Biochemist: The target is bacterial translation elongation factor P: MPVRLARTTVSTSQSGIPNGPEVSMVSASQLRTGMAIKYQGQDYRVVAAEYHPGQGKMGGTTHARLQNLSTGTFWEHSFRSDLKLEDMAVEKQTLEFLYANDDQCCFMNPETYEQTEIANVIVGPQAVFLEPGMRLPVEFVEGRPVSVSFPDMLEVKIADTAPPTHQQQDSTFKPAKLENGIEVMVPQFVKTRDVIRLDLQTMKYMDRVKTDAKAKNA

The starting nanobody, numbered sequentially along its chain, is: ELQLVESGGGLVQAGGSLTVSCAASGFTFGLYLMGWSRQAPGKERELVAAIDYLGGTDYADTVKGRFTISRDNAKNTLYLQMNSLKPEDTAMYYCAAAFAKGITLFVEDYDYWGQGTQVTVSG

Here is the predicted structure of the unmutated complex.
């Protein structure tokens, strides 16, 4: 035998598991945000994971926050960190929004023109900000859309709000209506037709967009 | 700012029923995940029911089948109907809100809280 056993083992080669099962496996200690796993007959997206090392003969644990991909329900579980879990490939595509109805948002791949209908529960409440032609990342697991990513911030124009007042100094916030009809709370200095930056994860006012010439003097 | 105001608490006999309400203002109520939590004396706060912006619901095992969460988006009001009440249900009940895509029964996921309404179940 000119070659060693170690080289034969290496020649099974893998950037992961060698020619073994079609199933990809990870240990629970390897879980990271954005992974997808199967566990006890259910598919989950990993929202967060935290490894807690063990002491002595006690193995570590991994506390994971998971979202069930069928029900959308969040679940937390502590795995033994050496537990092997089937992980699933997550594919990302940028899709263009076309239109929505009461149950679904319709998107199109801008390169292939193939249309994908994504349930409103998957898109989430940020769907109120969708406009035709808007392009967003979409994650797929086994050909199914499982996540639509909105930007963290959006510039939005104030359609209507009360004029500024000085009489409520201990409360600096007032209601404002956006052009899409959504109500948000803004500082008293914000005016109708101002453009604001809105945090799309919390729906909170971030700041006001300033014009360069006017902003120099204010 | 965003306000959540609970009402409808009171004293009720074991086996009885009670509805608590939460009036919301300062945000577009229909877009939010809403929940009811409770805290009994000497215990940690726990989420007992949640309802997402599309009307999907989830319940803690301790109340499943007895409690019903509902929302009226036209009135910006959240409800909890509590039936078959037990002395163990005695607690301060809090309304909670979060802007979230999925239902959660984890207290840490809720950003806005009311001041609570007391429910006391006598045996």

Structural biologist: Every structure and binding outcome here is computed, with no measurement behind it.

Biochemist: What does I103T in the binder do to affinity?

Structural biologist: It sharply reduces predicted affinity, so the starting design remains the current lead. Ile103, in the binder's CDR3 loop, hydrogen bonds backbone to backbone with the target's Phe74. With threonine, the binder cannot be placed reliably. Threonine has the same backbone groups, so that bond alone doesn't explain the drop.

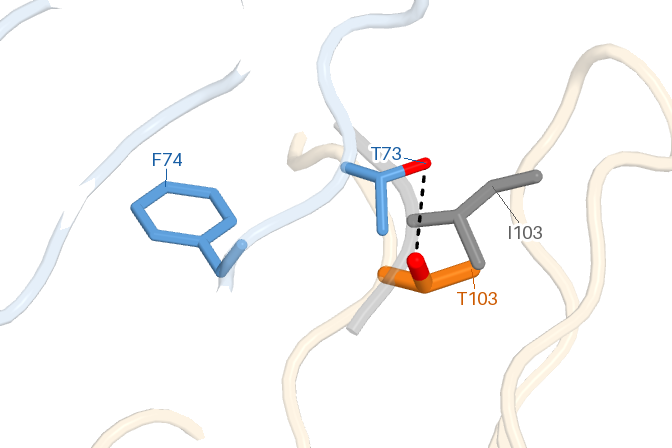
I103T beside the target's Thr73 and Phe74, with the old side chain gray, the new one orange and target residues blue. Only one of the repeated predictions is pictured each time, with dashes for its possible hydrogen bonds; the discussion ignores those that don't recur across predictions.

Biochemist: Does L31S cost us anything in binding?

Structural biologist: Yes, a great deal of predicted binding, and leucine stays. Leu31 in CDR1 rests against the target's Pro125, Val128 and Ile182. The serine variant has no dependable pose, plausibly because a small polar side chain covers that hydrophobic patch poorly.

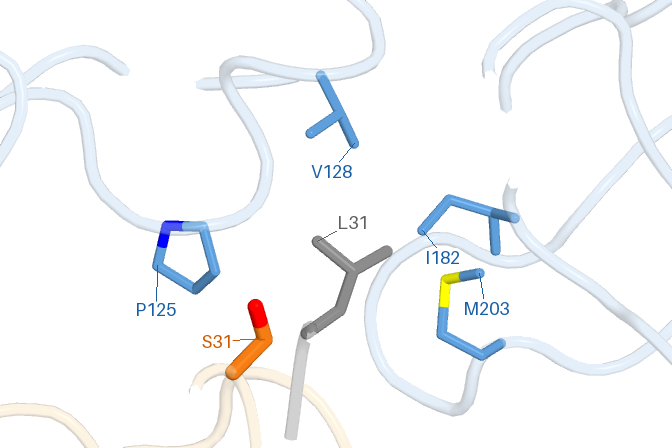
L31S with the target's Pro125, Val128, Ile182 and Met203.

Biochemist: With G102L, is binding tightened or loosened?

Structural biologist: Greatly loosened, by the look of the prediction, so we keep glycine. Gly102 in CDR3 only grazes the target's Gln67, Gly72 and Phe74, and with leucine no convincing complex emerges. The loop may lack room for a side chain, or need a backbone shape that glycine adopts easily.

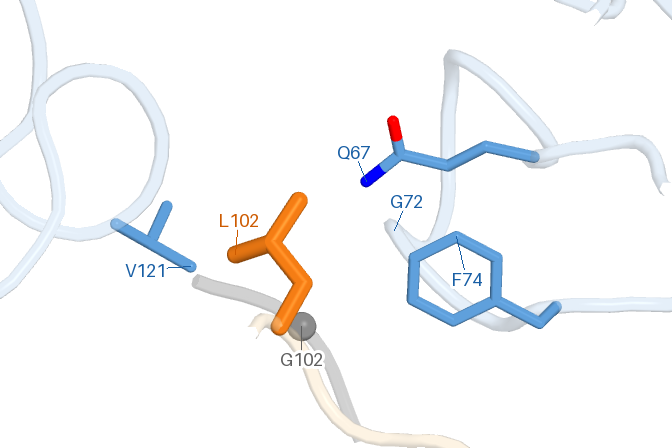
G102L near the target's Gln67, Gly72 and Phe74.

Biochemist: How does F99Y affect affinity?

Structural biologist: Predicted affinity falls steeply, and the current lead stands. Phe99 in CDR3 nestles among the target's Pro125, Gln126, Gln201, Thr202 and Met203. Tyrosine adds only a hydroxyl, yet the binder's placement becomes uncertain. I infer a close fit that handles the extra length or polarity badly.

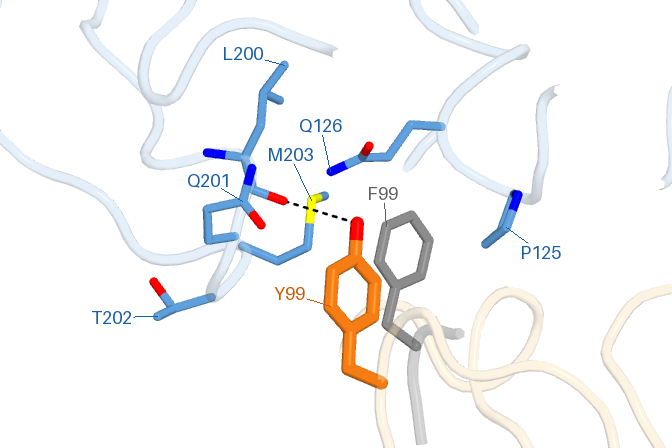
F99Y among the target's Pro125, Gln126, Gln201, Thr202 and Met203.

Biochemist: Is there a binding cost to E108K?

Structural biologist: No, it gains predicted binding and becomes the current lead. Glu108 in CDR3 has no consistent partner, whereas lysine forms a salt bridge with the target's Glu76. It also sits near the target's positive Arg65, and the binder's Asp109 now lies near the similarly negative Glu76. The new bridge apparently outweighs those repulsions.

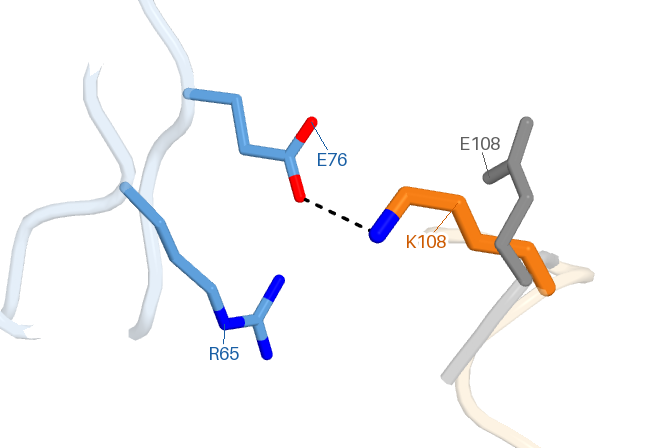
E108K with the target's Arg65 and Glu76.

Biochemist: Does Y53R+G102S tighten binding or loosen it?

Structural biologist: It loosens modelled binding severely, and neither mutation is kept. In the current lead, Tyr53 of CDR2 hydrogen bonds to the target's backbone at Asn120 and Gly124 and lies against Gly124 and Pro125. The binder's Gly102 still skims the target around Phe74. The variant has no trustworthy pose, and either mutation could be responsible.

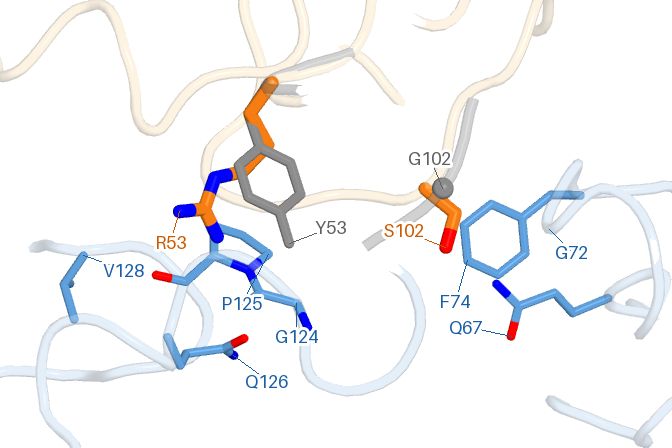
Y53R+G102S laid onto the current lead's pose, with the target's Gln67, Gly72, Phe74, Gly124 and Pro125.

Biochemist: What happens to affinity with Y53H+F106H?

Structural biologist: It is predicted to drop a long way, so the current lead is unchanged. The binder's His53 still meets the target's Pro125 but lacks tyrosine's hydrogen bonds. In CDR3, Phe106 lies against the target's Trp75 and Glu76, while His106 keeps the Glu76 contact and adds a hydrogen bond to it. Some contacts form elsewhere, but the binder's Leu31 and Leu54 lose some packing, and its Lys101 loses a bond to the target's Val148 backbone. Neither histidine can be singled out.

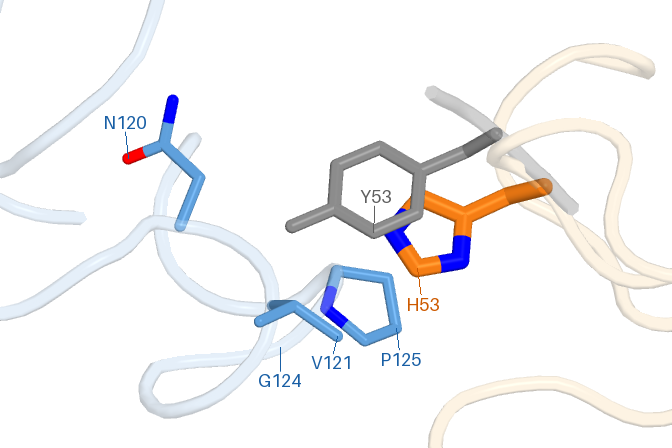
Y53H with the target's Asn120, Val121, Gly124 and Pro125.

Biochemist: Do we give up any binding with G26V+F106L?

Structural biologist: Yes, predicted binding weakens, and the pair is set aside. In CDR1, Gly26 brushes the target's Met185, and valine brushes its Glu183 instead. The binder's Leu106 keeps contact with the target's Glu76 but no longer packs against Trp75. Losing the aromatic ring may matter, though this variant doesn't separate the mutations.

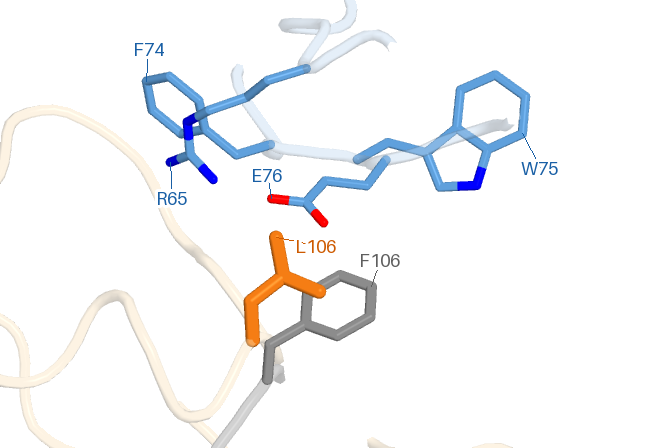
F106L beside the target's Arg65, Phe74, Trp75 and Glu76.

Biochemist: Is binding tighter or looser with L31V+Y53K?

Structural biologist: Much looser in the prediction, so we keep neither. The binder has no reliable placement from which to read new contacts. Valine has less reach than leucine toward the target's Val128 and Ile182, and lysine lacks the flat ring that lies over its Gly124 and Pro125. Either could contribute.

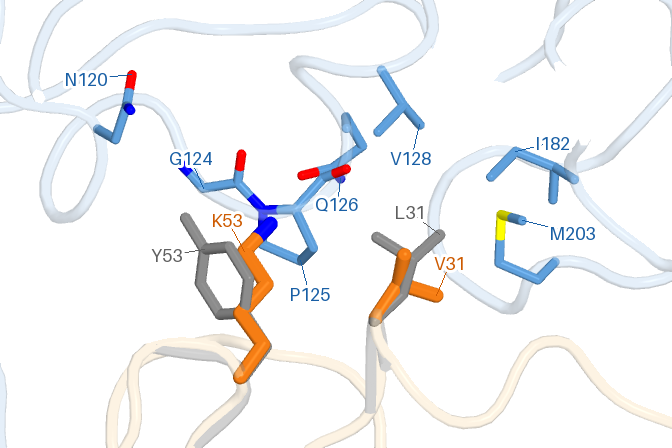
L31V+Y53K laid onto the current lead's pose, with the target's Asn120, Gly124, Pro125, Val128 and Ile182.

Biochemist: What does A100E do to affinity?

Structural biologist: It raises predicted affinity and joins E108K in the current lead. Ala100 in CDR3 lightly touches the target's Pro125, and glutamate extends that faint contact to Phe74. The binder's Lys101 gains a hydrogen bond to the target's Ile122 backbone, while its Phe106 eases away from the target's Glu76. The benefit may be indirect, through how the loop sits, since the glutamate's own contacts explain little.

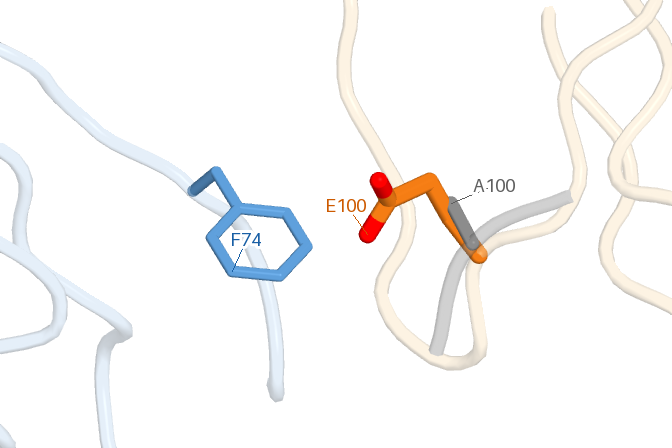
A100E next to the target's Phe74.

Biochemist: Does Y53L cost us any binding?

Structural biologist: Yes, the computed loss is large, and tyrosine stays. With leucine, the binder finds no well-defined pose. Leucine is hydrophobic, but its side chain cannot hydrogen bond to the target's backbone at Asn120 or Gly124. This single mutation suggests that the site wants tyrosine's ring, its hydroxyl or both.

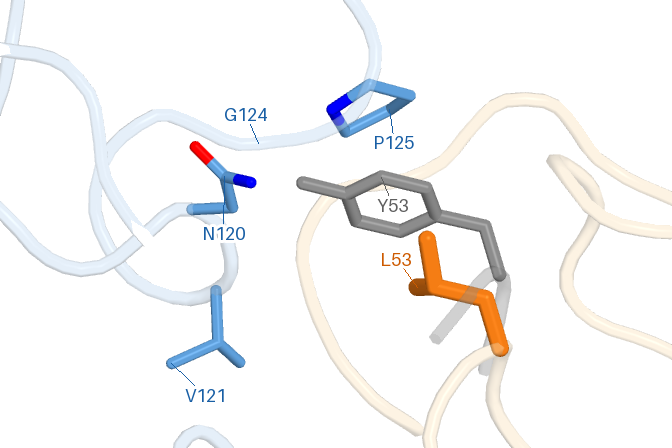
Y53L with the target's Asn120, Val121, Gly124 and Pro125.

Biochemist: With F106L alone, is binding tightened or loosened?

Structural biologist: Loosened, going by the prediction, so phenylalanine remains. In the current lead, the binder's Phe106 only skims the target's Phe74, Trp75 and Glu76. Leucine actually packs against Trp75 and Glu76, so local contact doesn't explain the loss. The binder's Lys101 does lose its bond to the target's Ile122, hinting that the ring helps position the loop.

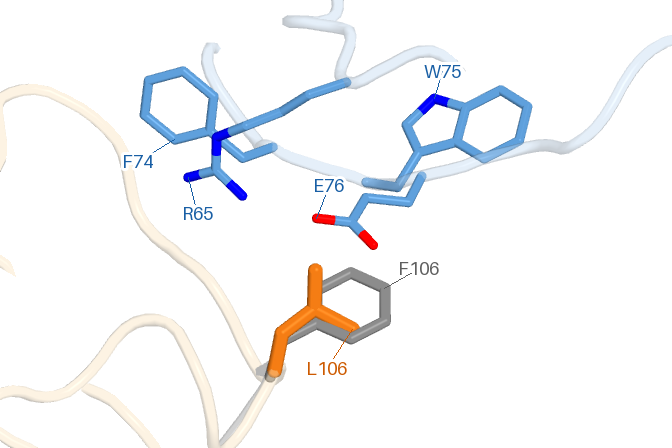
F106L with the target's Arg65, Phe74, Trp75 and Glu76.

Biochemist: How does affinity respond to F99L?

Structural biologist: It is predicted to fall, and the current lead stands. The binder's Leu99 retains the target's Pro125, Thr202 and Met203 as partners but gives up Gln126 and Gln201. Taken with the tyrosine variant, this suggests a site that leucine underfills and phenylalanine fits closely.

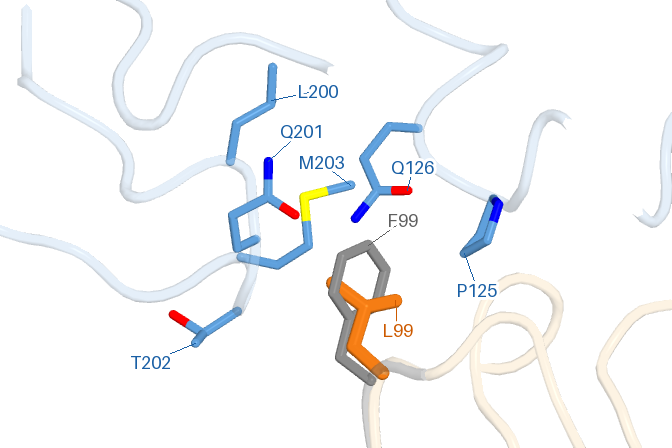
F99L among the target's Pro125, Gln126, Gln201, Thr202 and Met203.

Biochemist: Is any binding lost with G30R+A98L?

Structural biologist: No, predicted binding improves, and both mutations enter the current lead. Gly30 in CDR1 has no lasting target contact, while arginine just reaches the target's Val128 and Ile182. Position 98 in CDR3 has no steady partner before or after. Elsewhere, the binder's Ile103 adds a backbone hydrogen bond with the target's Gly72, and its Phe106 settles back against the target's Glu76. The loops may be better supported, but neither mutation can take the credit alone.

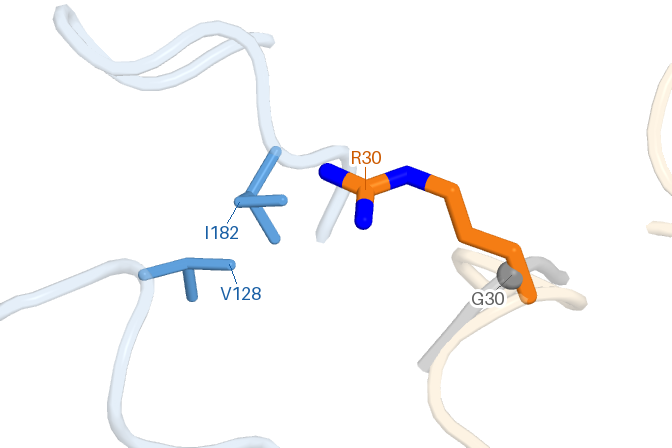
G30R near the target's Val128 and Ile182.

Biochemist: On this background, does I103T tighten or loosen binding?

Structural biologist: Seemingly neither: predicted binding is about the same, and the current lead keeps isoleucine. The binder's Thr103 preserves the backbone bond with the target's Phe74, drops that with Gly72 and hydrogen bonds to Thr73. The binder's Lys101 also loses its bond to the target's Val148. The same mutation is very damaging in the starting design, so the accumulated changes may make this loop more tolerant.

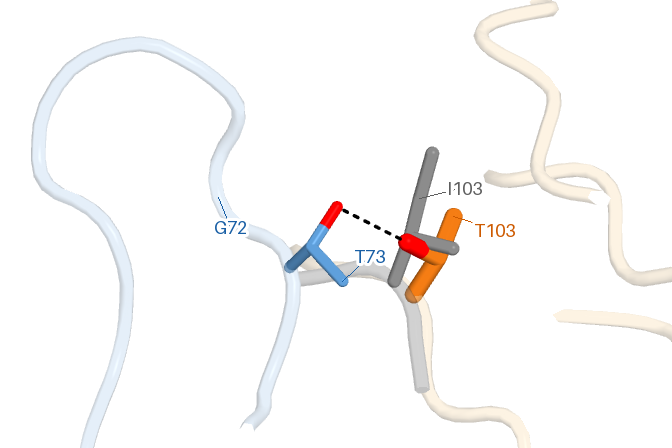
I103T beside the target's Gly72 and Thr73.

Biochemist: What does T28H+D109K do to affinity?

Structural biologist: It greatly reduces computed affinity, so neither is carried forward. In CDR1, His28 still touches the target's Ile182 but loses threonine's hydrogen bond to the Glu183 backbone. In CDR3, Lys109 replaces aspartate's salt bridge to the target's Arg65 with a pairing of like charges. The binder also loses Lys108's bridge to the target's Glu76 and Phe106's packing against the target's Trp75. The charge reversal is a plausible cause, but it isn't isolated.

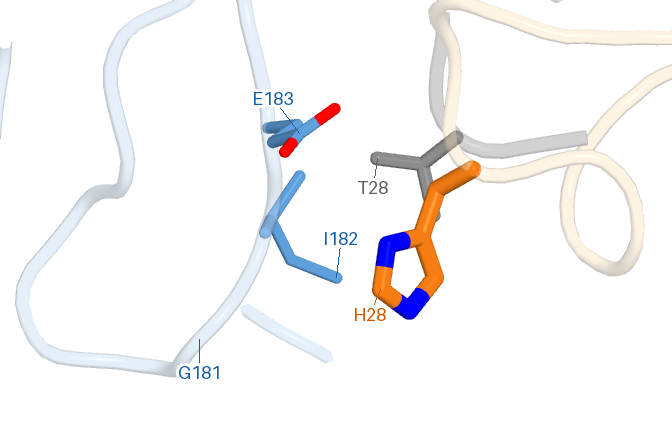
T28H with the target's Gly181, Ile182 and Glu183.

Biochemist: Does L31F+I103E cost us anything in binding?

Structural biologist: Yes, predicted binding suffers heavily, and the current lead stays. The binder adopts a different pose. Its Phe31 contacts the target's Pro125 and Val128 but misses Ile182. Its Glu103 lies against the target's Val47 and Phe74, with a backbone hydrogen bond to Arg65 replacing the pairing with Gly72 and Phe74. Added bulk, added charge or both could drive the shift.

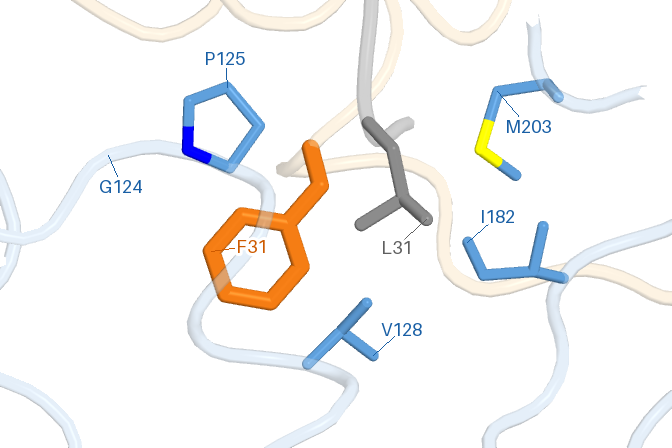
L31F with the target's Pro125, Val128, Ile182 and Met203.

Biochemist: Which design comes out best overall?

Structural biologist: The one carrying G30R+A98L+A100E+E108K. It is predicted to bind far better than the start, with a confidently modelled interface. Its sequence is: ELQLVESGGGLVQAGGSLTVSCAASGFTFRLYLMGWSRQAPGKERELVAAIDYLGGTDYADTVKGRFTISRDNAKNTLYLQMNSLKPEDTAMYYCAALFEKGITLFVKDYDYWGQGTQVTVSG

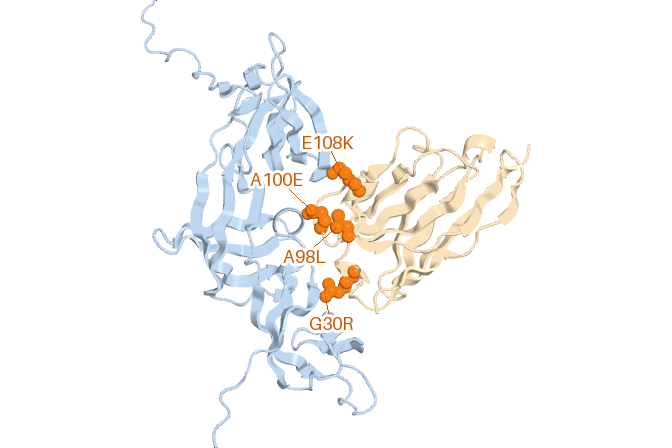
The whole final complex, with the target pale blue, the binder pale orange and the side chains that differ from the start as orange spheres.

Biochemist: So what does this target want from a binder?

Structural biologist: The predictions favor close packing around the target's Pro125, supplied by the binder's Leu31, Tyr53 and Phe99: a medium aliphatic side chain, an aromatic one that can hydrogen bond, and a plain aromatic ring. The binder's Thr28 and Lys101 bond to the target's backbone, and its own backbone at 103 pairs with the target's Gly72 and Phe74. Phenylalanine is preferred at binder position 106. Charges do best when complementary, with the binder's Lys108 facing the target's Glu76 and its Asp109 facing the target's Arg65.

The predicted gains come from binder positions that start with little or no contact: lysine at 108, glutamate at 100, which ends up against the target's Phe74, and Arg30 with Leu98 as a pair. The predictions argue against a small polar residue at 31, replacing Tyr53 or Phe99, and adding bulk at Gly102. A positive charge at 109 also looks unfavorable, though that rests on a double mutation.